How does a nanobody hold on to a row of helices where small hydrophobic side chains lie among lysines? That is the problem posed by this site on the beta-barrel assembly-enhancing protease from Bacillota. Its alanines, prolines and leucines offer nonpolar surface to cover, while the charged groups beside them need either water or a polar partner.

The target sequence is: MSFVEALERKLDQLMKEPDHPQTFNHIGVLLYQMKDLQAAAMYFQRAYQLNPLNEDVLYNYASLLYQQGEFQQAIPIYKAYLALNENDIEMIQKLGDCYYHLGEYESAGKMYEALQKYREENL

The starting nanobody is: EVQLVESGGGLVQPGGSLTLSCAASGFTFSDYDMAWYRQAPGKKRELVAFIFSDGTPLYMDSVKGRFTISRDNAKNSVYLQMNSLRAEDTAVYYCAAMDRLTGRLSWGQGTLVTVSS

All structures and binding outcomes here are predictions from modeled complexes, not measurements.

At the start, the binder's framework residues L47 and M60, with F50, F52 and L58 of CDR2, cover a patch formed by target P52, L53, P76, A83 and L84. Binder Y37, D61 and K64 add hydrogen bonds, D33 in CDR1 forms a salt bridge with target K79, and CDR3 reaches across toward target Y99 and K110. Each variant is built on the best design so far, the current lead.

The first replacement is R100D in CDR3. The arginine's backbone hydrogen bonds to target K79 and Y99, while its positive charge sits close to that of K79. The predicted affinity with R100D trails that of the starting design by a wide margin. No reliable bound arrangement emerges, so the contacts cannot explain why reversing an apparently repulsive charge goes badly here.

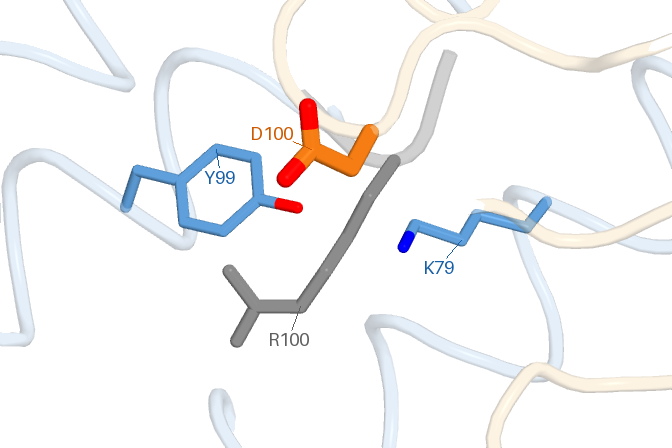
R100D beside target K79 and Y99, with the old side chain in gray, the new one in orange and target residues in blue. Only one of the repeated predictions is pictured each time, with dashes for its possible hydrogen bonds; the text counts only contacts that most of the models share.

T102L changes a CDR3 threonine that rests against target K110. Scoring of the modeled variant places it far below the current lead, and its position on the target is uncertain. Leucine is larger and lacks a hydroxyl, and either difference might suit this lysine-bordered spot poorly.

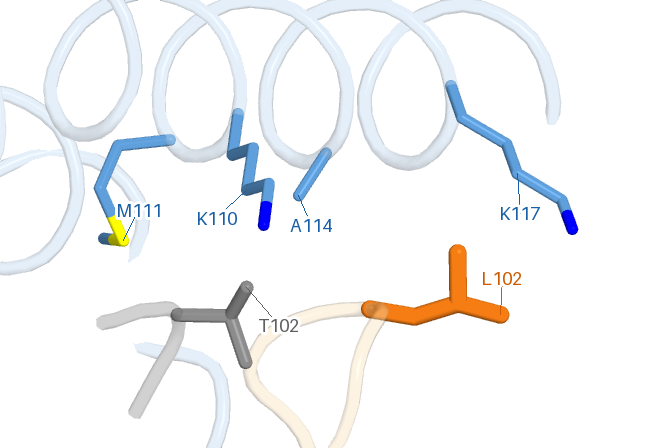
T102L laid onto the earlier pose, near target K110, M111, A114 and K117.

G103A adds a methyl group to a CDR3 glycine that only grazes target M111. Incorporating it is predicted to boost affinity greatly, and this variant becomes the current lead. The alanine lies against target L82, and binder R100 no longer holds its charge close to target K79. The methyl probably covers nonpolar surface, and giving up glycine's flexibility may also steady the loop.

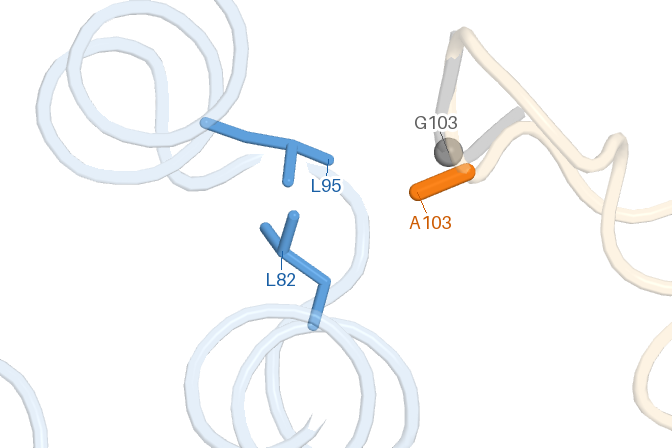
G103A with target L82 and L95.

With A103 in place, L58M alters the CDR2 leucine that sits on target P52 and L53. The computed affinity falls short of the current lead's. Methionine keeps both neighbors and also reaches target Y48 and A80, so touching more residues is not enough. Its flexible chain may cost more to hold still than leucine's compact branch.

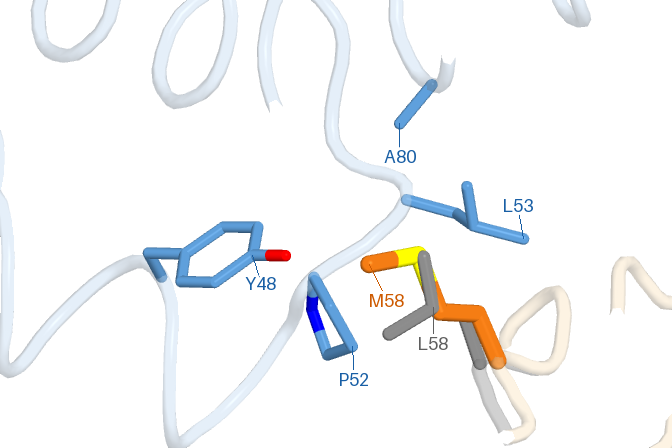
L58M among target Y48, P52, L53 and A80.

D33Q+L58F+M98D changes all three binder loops. D33 pairs with target K79, L58 covers P52 and L53, and M98 in CDR3 lies across K79, L82 and A83. Scoring puts the modeled combination far below the current lead, with no convincing complex. A carboxylate against L82 and A83 could be costly, but the three effects cannot be separated.

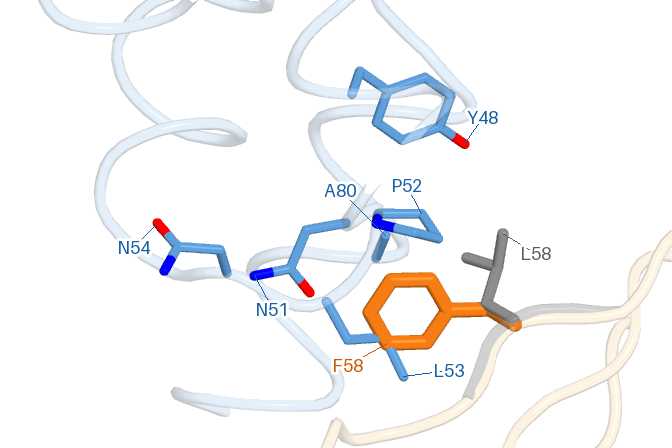
L58F laid onto the earlier pose, near target Y48, P52, L53 and A80.

M98R+R100D+A103V stays within CDR3, where M98 meets target K79, L82 and A83, the R100 backbone bonds to K79 and Y99, and A103 touches L82. Incorporating the three is expected to reduce affinity sharply. The binder finds no settled placement. Arginine might repel K79 and valine might crowd L82, though neither is tested alone.

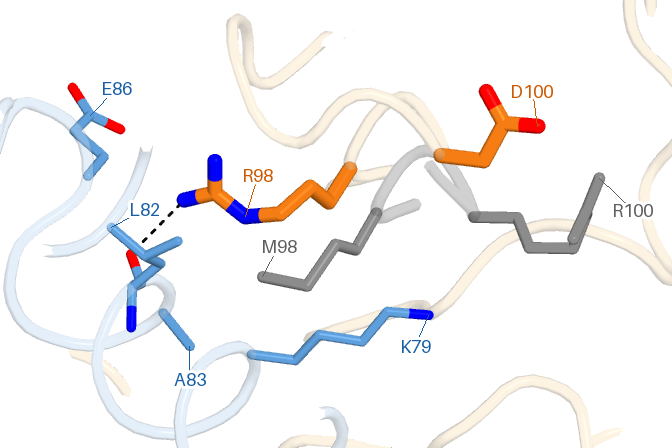
M98R and R100D with target K79, L82, A83 and E86.

L58T puts a shorter, polar side chain where leucine covers target P52 and L53. The affinity it is predicted to confer lags far behind the current lead's, and no dependable binding mode appears. Threonine plausibly offers too little hydrocarbon, in a different shape, to take over leucine's role.

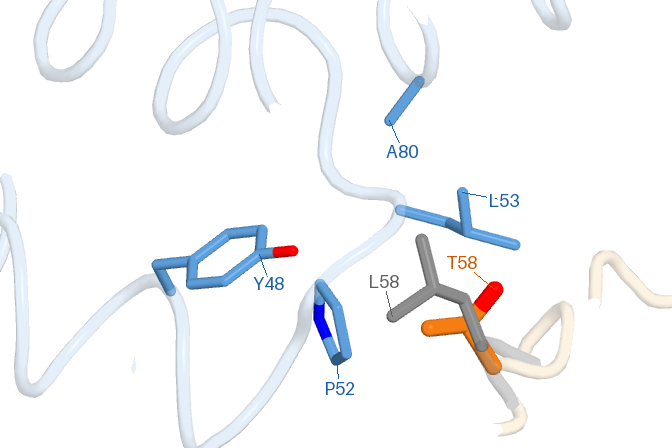
L58T with target Y48, P52, L53 and A80.

L101I moves a side-chain branch in CDR3. The leucine, which touched target Y99 at the start, contacts S107 in the current lead. Scoring of the modeled variant places it higher, so I101 is carried forward with A103. Isoleucine nestles against target Y99, S107 and K110, and its backbone hydrogen bonds to Y99. Branching nearer the backbone may hold the loop in a shape that fits these helices.

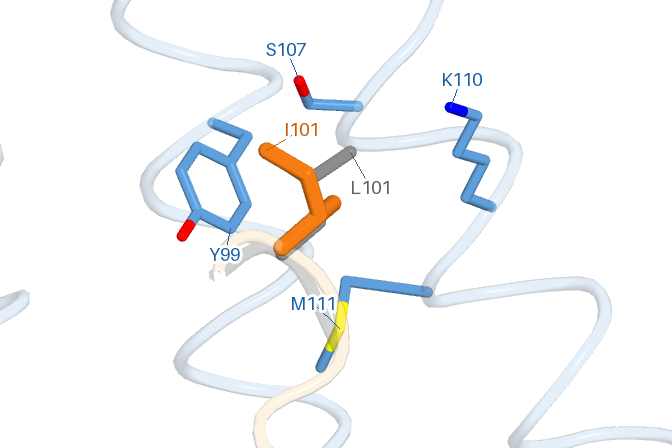
L101I among target Y99, S107, K110 and M111.

L58Y brings an aromatic ring to the leucine's place on target P52 and L53. Incorporating it is predicted to lower affinity greatly. Tyrosine keeps those contacts and both touches and hydrogen bonds to target Y48, but binder M98 loses target L82, and binder I101 loses target K110. The ring may shift the whole nanobody, buying a local bond at the expense of the CDR3 fit.

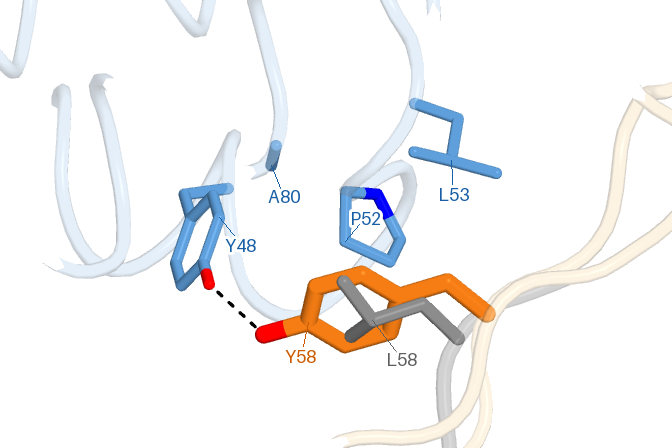
L58Y with target Y48, P52, L53 and A80.

L58V+M98L+I101T alters three hydrophobic side chains: L58 on target P52 and L53, M98 on K79, L82 and A83, and I101 on Y99, S107 and K110. The computed affinity trails far behind that of the current lead, and the bound geometry is unresolved. Shorter reach at several places could add up, but no single replacement can be blamed.

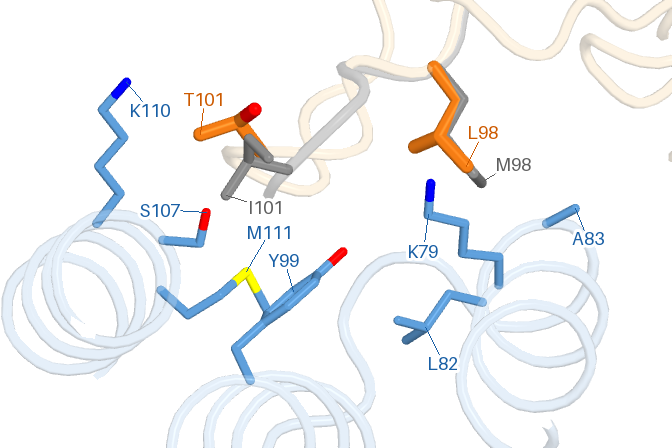
I101T and M98L laid onto the earlier pose, near target K79, L82, A83, Y99, S107 and K110.

F50S removes the CDR2 ring that lies over target A83. The prediction places it far below the current lead, without a trustworthy complex. An alanine offers only a methyl group, so its partner probably has to supply most of the enclosing surface, which serine cannot do.

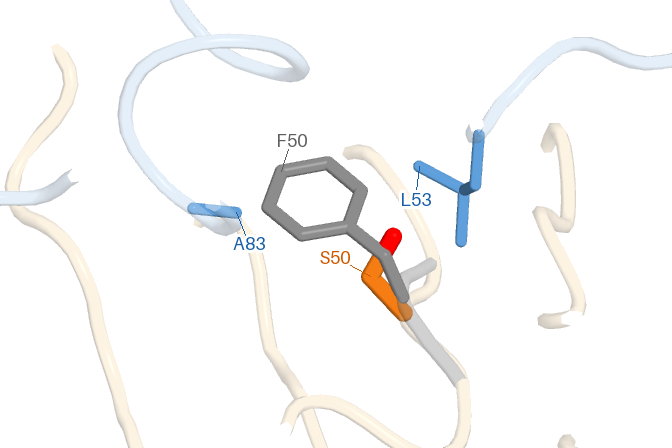
F50S laid onto the earlier pose, beside target L53 and A83.

In L58F+M98D+T102Q, the outgoing leucine contacts target P52 and L53, the methionine K79, L82 and A83, and the threonine now both K110 and M111. Incorporating this set is expected to weaken binding greatly, and the model gives no clear placement. It shares L58F+M98D with an earlier variant that fared similarly, which casts suspicion on that pair without isolating either member.

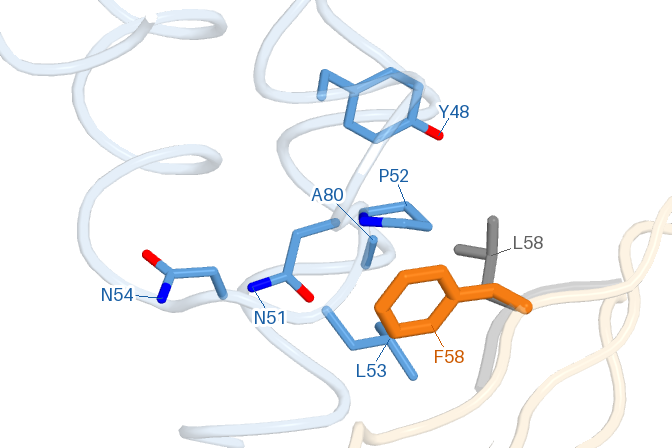
L58F overlaid on the earlier pose, with target Y48, N51, P52 and L53.

F50L+F52Y+M98F redistributes the aromatic rings. Binder F50 covers target A83, F52 leans on P76, and M98 spans K79, L82 and A83. The predicted affinity is far lower than the current lead's, and there are no reliable new contacts to inspect. Since both F50 and M98 meet A83, reshaping them together may spoil a shared fit.

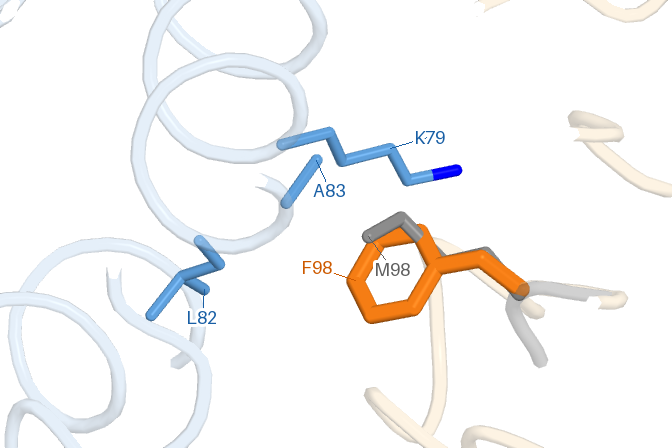
M98F laid onto the earlier pose, with target K79, L82 and A83.

M98S+R100D+T102L returns to CDR3, changing the methionine on target K79, L82 and A83, the arginine whose backbone bonds to K79 and Y99, and the threonine on K110 and M111. Scoring leaves the modeled variant far below the current lead, with its orientation undetermined. R100D and T102L each fared poorly alone in the starting design, and serine probably gives up methionine's nonpolar contact too.

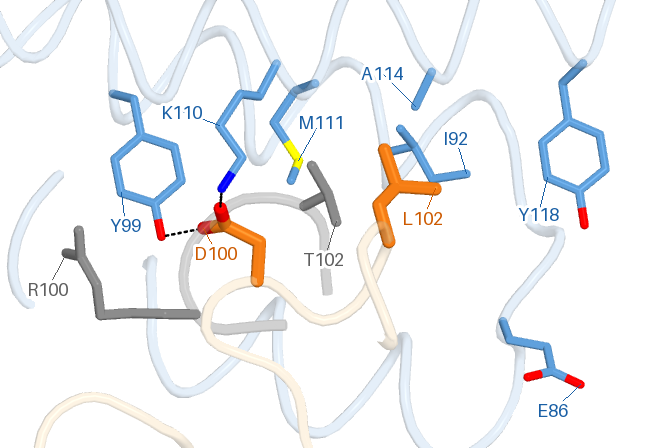
R100D and T102L near target E86, Y99, K110 and M111.

F50W enlarges the ring over target A83. Incorporating it is predicted to cut affinity steeply, and no well-defined complex results. Taken with F50S, this suggests a space of fairly specific size, which serine underfills and tryptophan overfills.

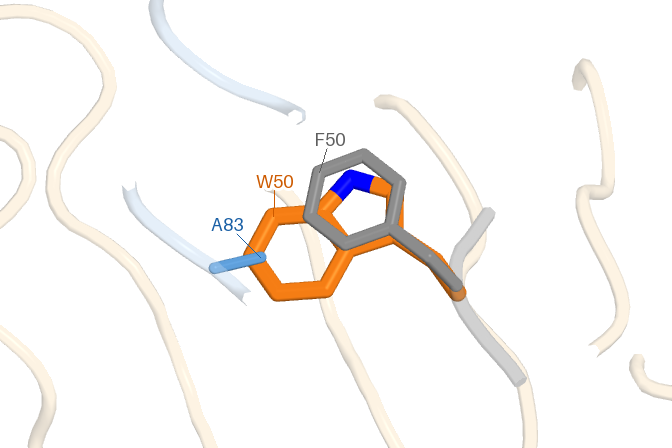
F50W beside target A83.

L58I+Y59L+M98Y changes L58 on target P52 and L53, its CDR2 neighbor Y59, which just brushes L53, and M98 on K79, L82 and A83. The computed affinity falls far short of the current lead's. The nanobody moves to another part of the target: I58 meets target F3 and A6, Y98 contacts K10 and V29 and hydrogen bonds to H26, and L59 has no consistent partner. The move more likely reflects a disrupted original fit than a useful second site.

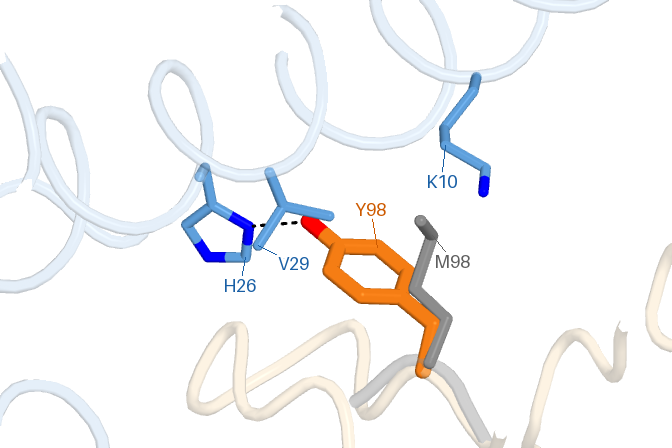
M98Y with target K10, H26 and V29, the old binder laid onto the variant's pose.

T102L now comes alone in a loop carrying I101 and A103, where the threonine touches target K110 and M111. Scoring again places the modeled variant far below the current lead, with no secure binding mode. The same result in two versions of the loop suggests that leucine's bulk or lack of polarity is a local problem.

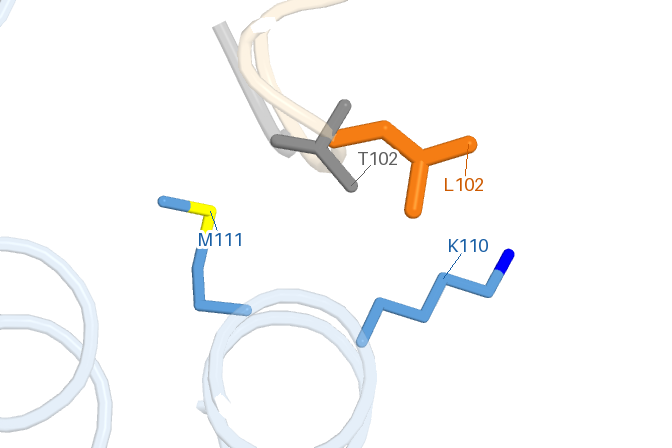
T102L with target K110 and M111.

D33N+F52Y+R100D changes the aspartate paired with target K79, the phenylalanine on P76, and the arginine whose backbone bonds to K79 and Y99. Incorporating all three is predicted to boost affinity, making this the current lead. N33 only skims K79, Y52 stays on P76 and adds a hydrogen bond to its backbone, and D100 keeps the backbone bond to K79 but not to Y99. Binder M98 lets go of target L82, while A103 regains a contact with it that had lapsed.

Every earlier variant with R100D also kept D33. Perhaps the region around target K79 accommodates one binder carboxylate better than two, so that D33N makes room for D100. The new tyrosine bond could matter as well, and the gain can only be credited to the combination.

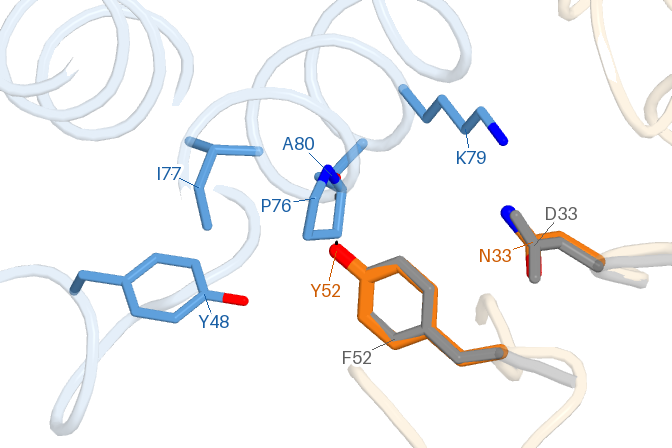
F52Y and D33N with target Y48, P76, I77, K79 and A80.

The best design overall is therefore D33N+F52Y+R100D+L101I+G103A. It is predicted to bind far better than the starting nanobody, and its interface is modeled with confidence.

Its sequence is: EVQLVESGGGLVQPGGSLTLSCAASGFTFSDYNMAWYRQAPGKKRELVAFIYSDGTPLYMDSVKGRFTISRDNAKNSVYLQMNSLRAEDTAVYYCAAMDDITARLSWGQGTLVTVSS

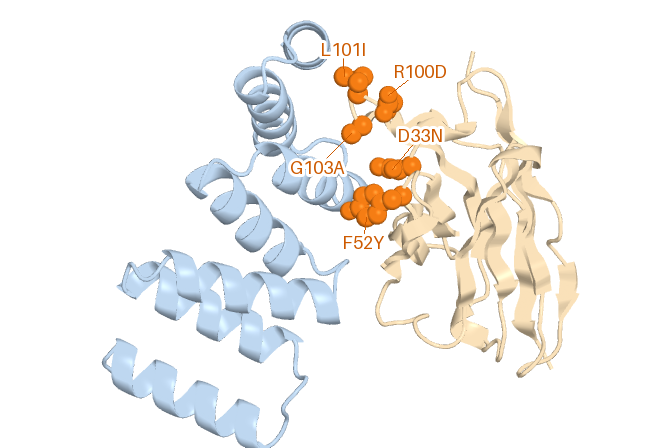
The whole final complex, with the target in pale blue, the binder in pale orange and side chains that differ from the start as orange spheres.

For this target, the predictions favor closely sized hydrophobic side chains over target P52, L53, A83 and L84. That means phenylalanine at binder position 50, rather than serine or tryptophan, and leucine at 58, rather than methionine, threonine or tyrosine. Methionine at 98 looks worth keeping, although it is only ever replaced in combinations. Binder L47 and M60 complete this surface, and Y37, D61 and K64 supply hydrogen bonds, but none of these is varied.

In CDR3, the models favor isoleucine at 101 against target Y99, S107 and K110, threonine over leucine at 102, and alanine at 103 against target L82. Around target P76 and K79, they favor binder N33, Y52 and D100 as a set. They argue against reversing the charge at 100 by itself, and against enlarging a side chain that already fits merely to reach more of the target.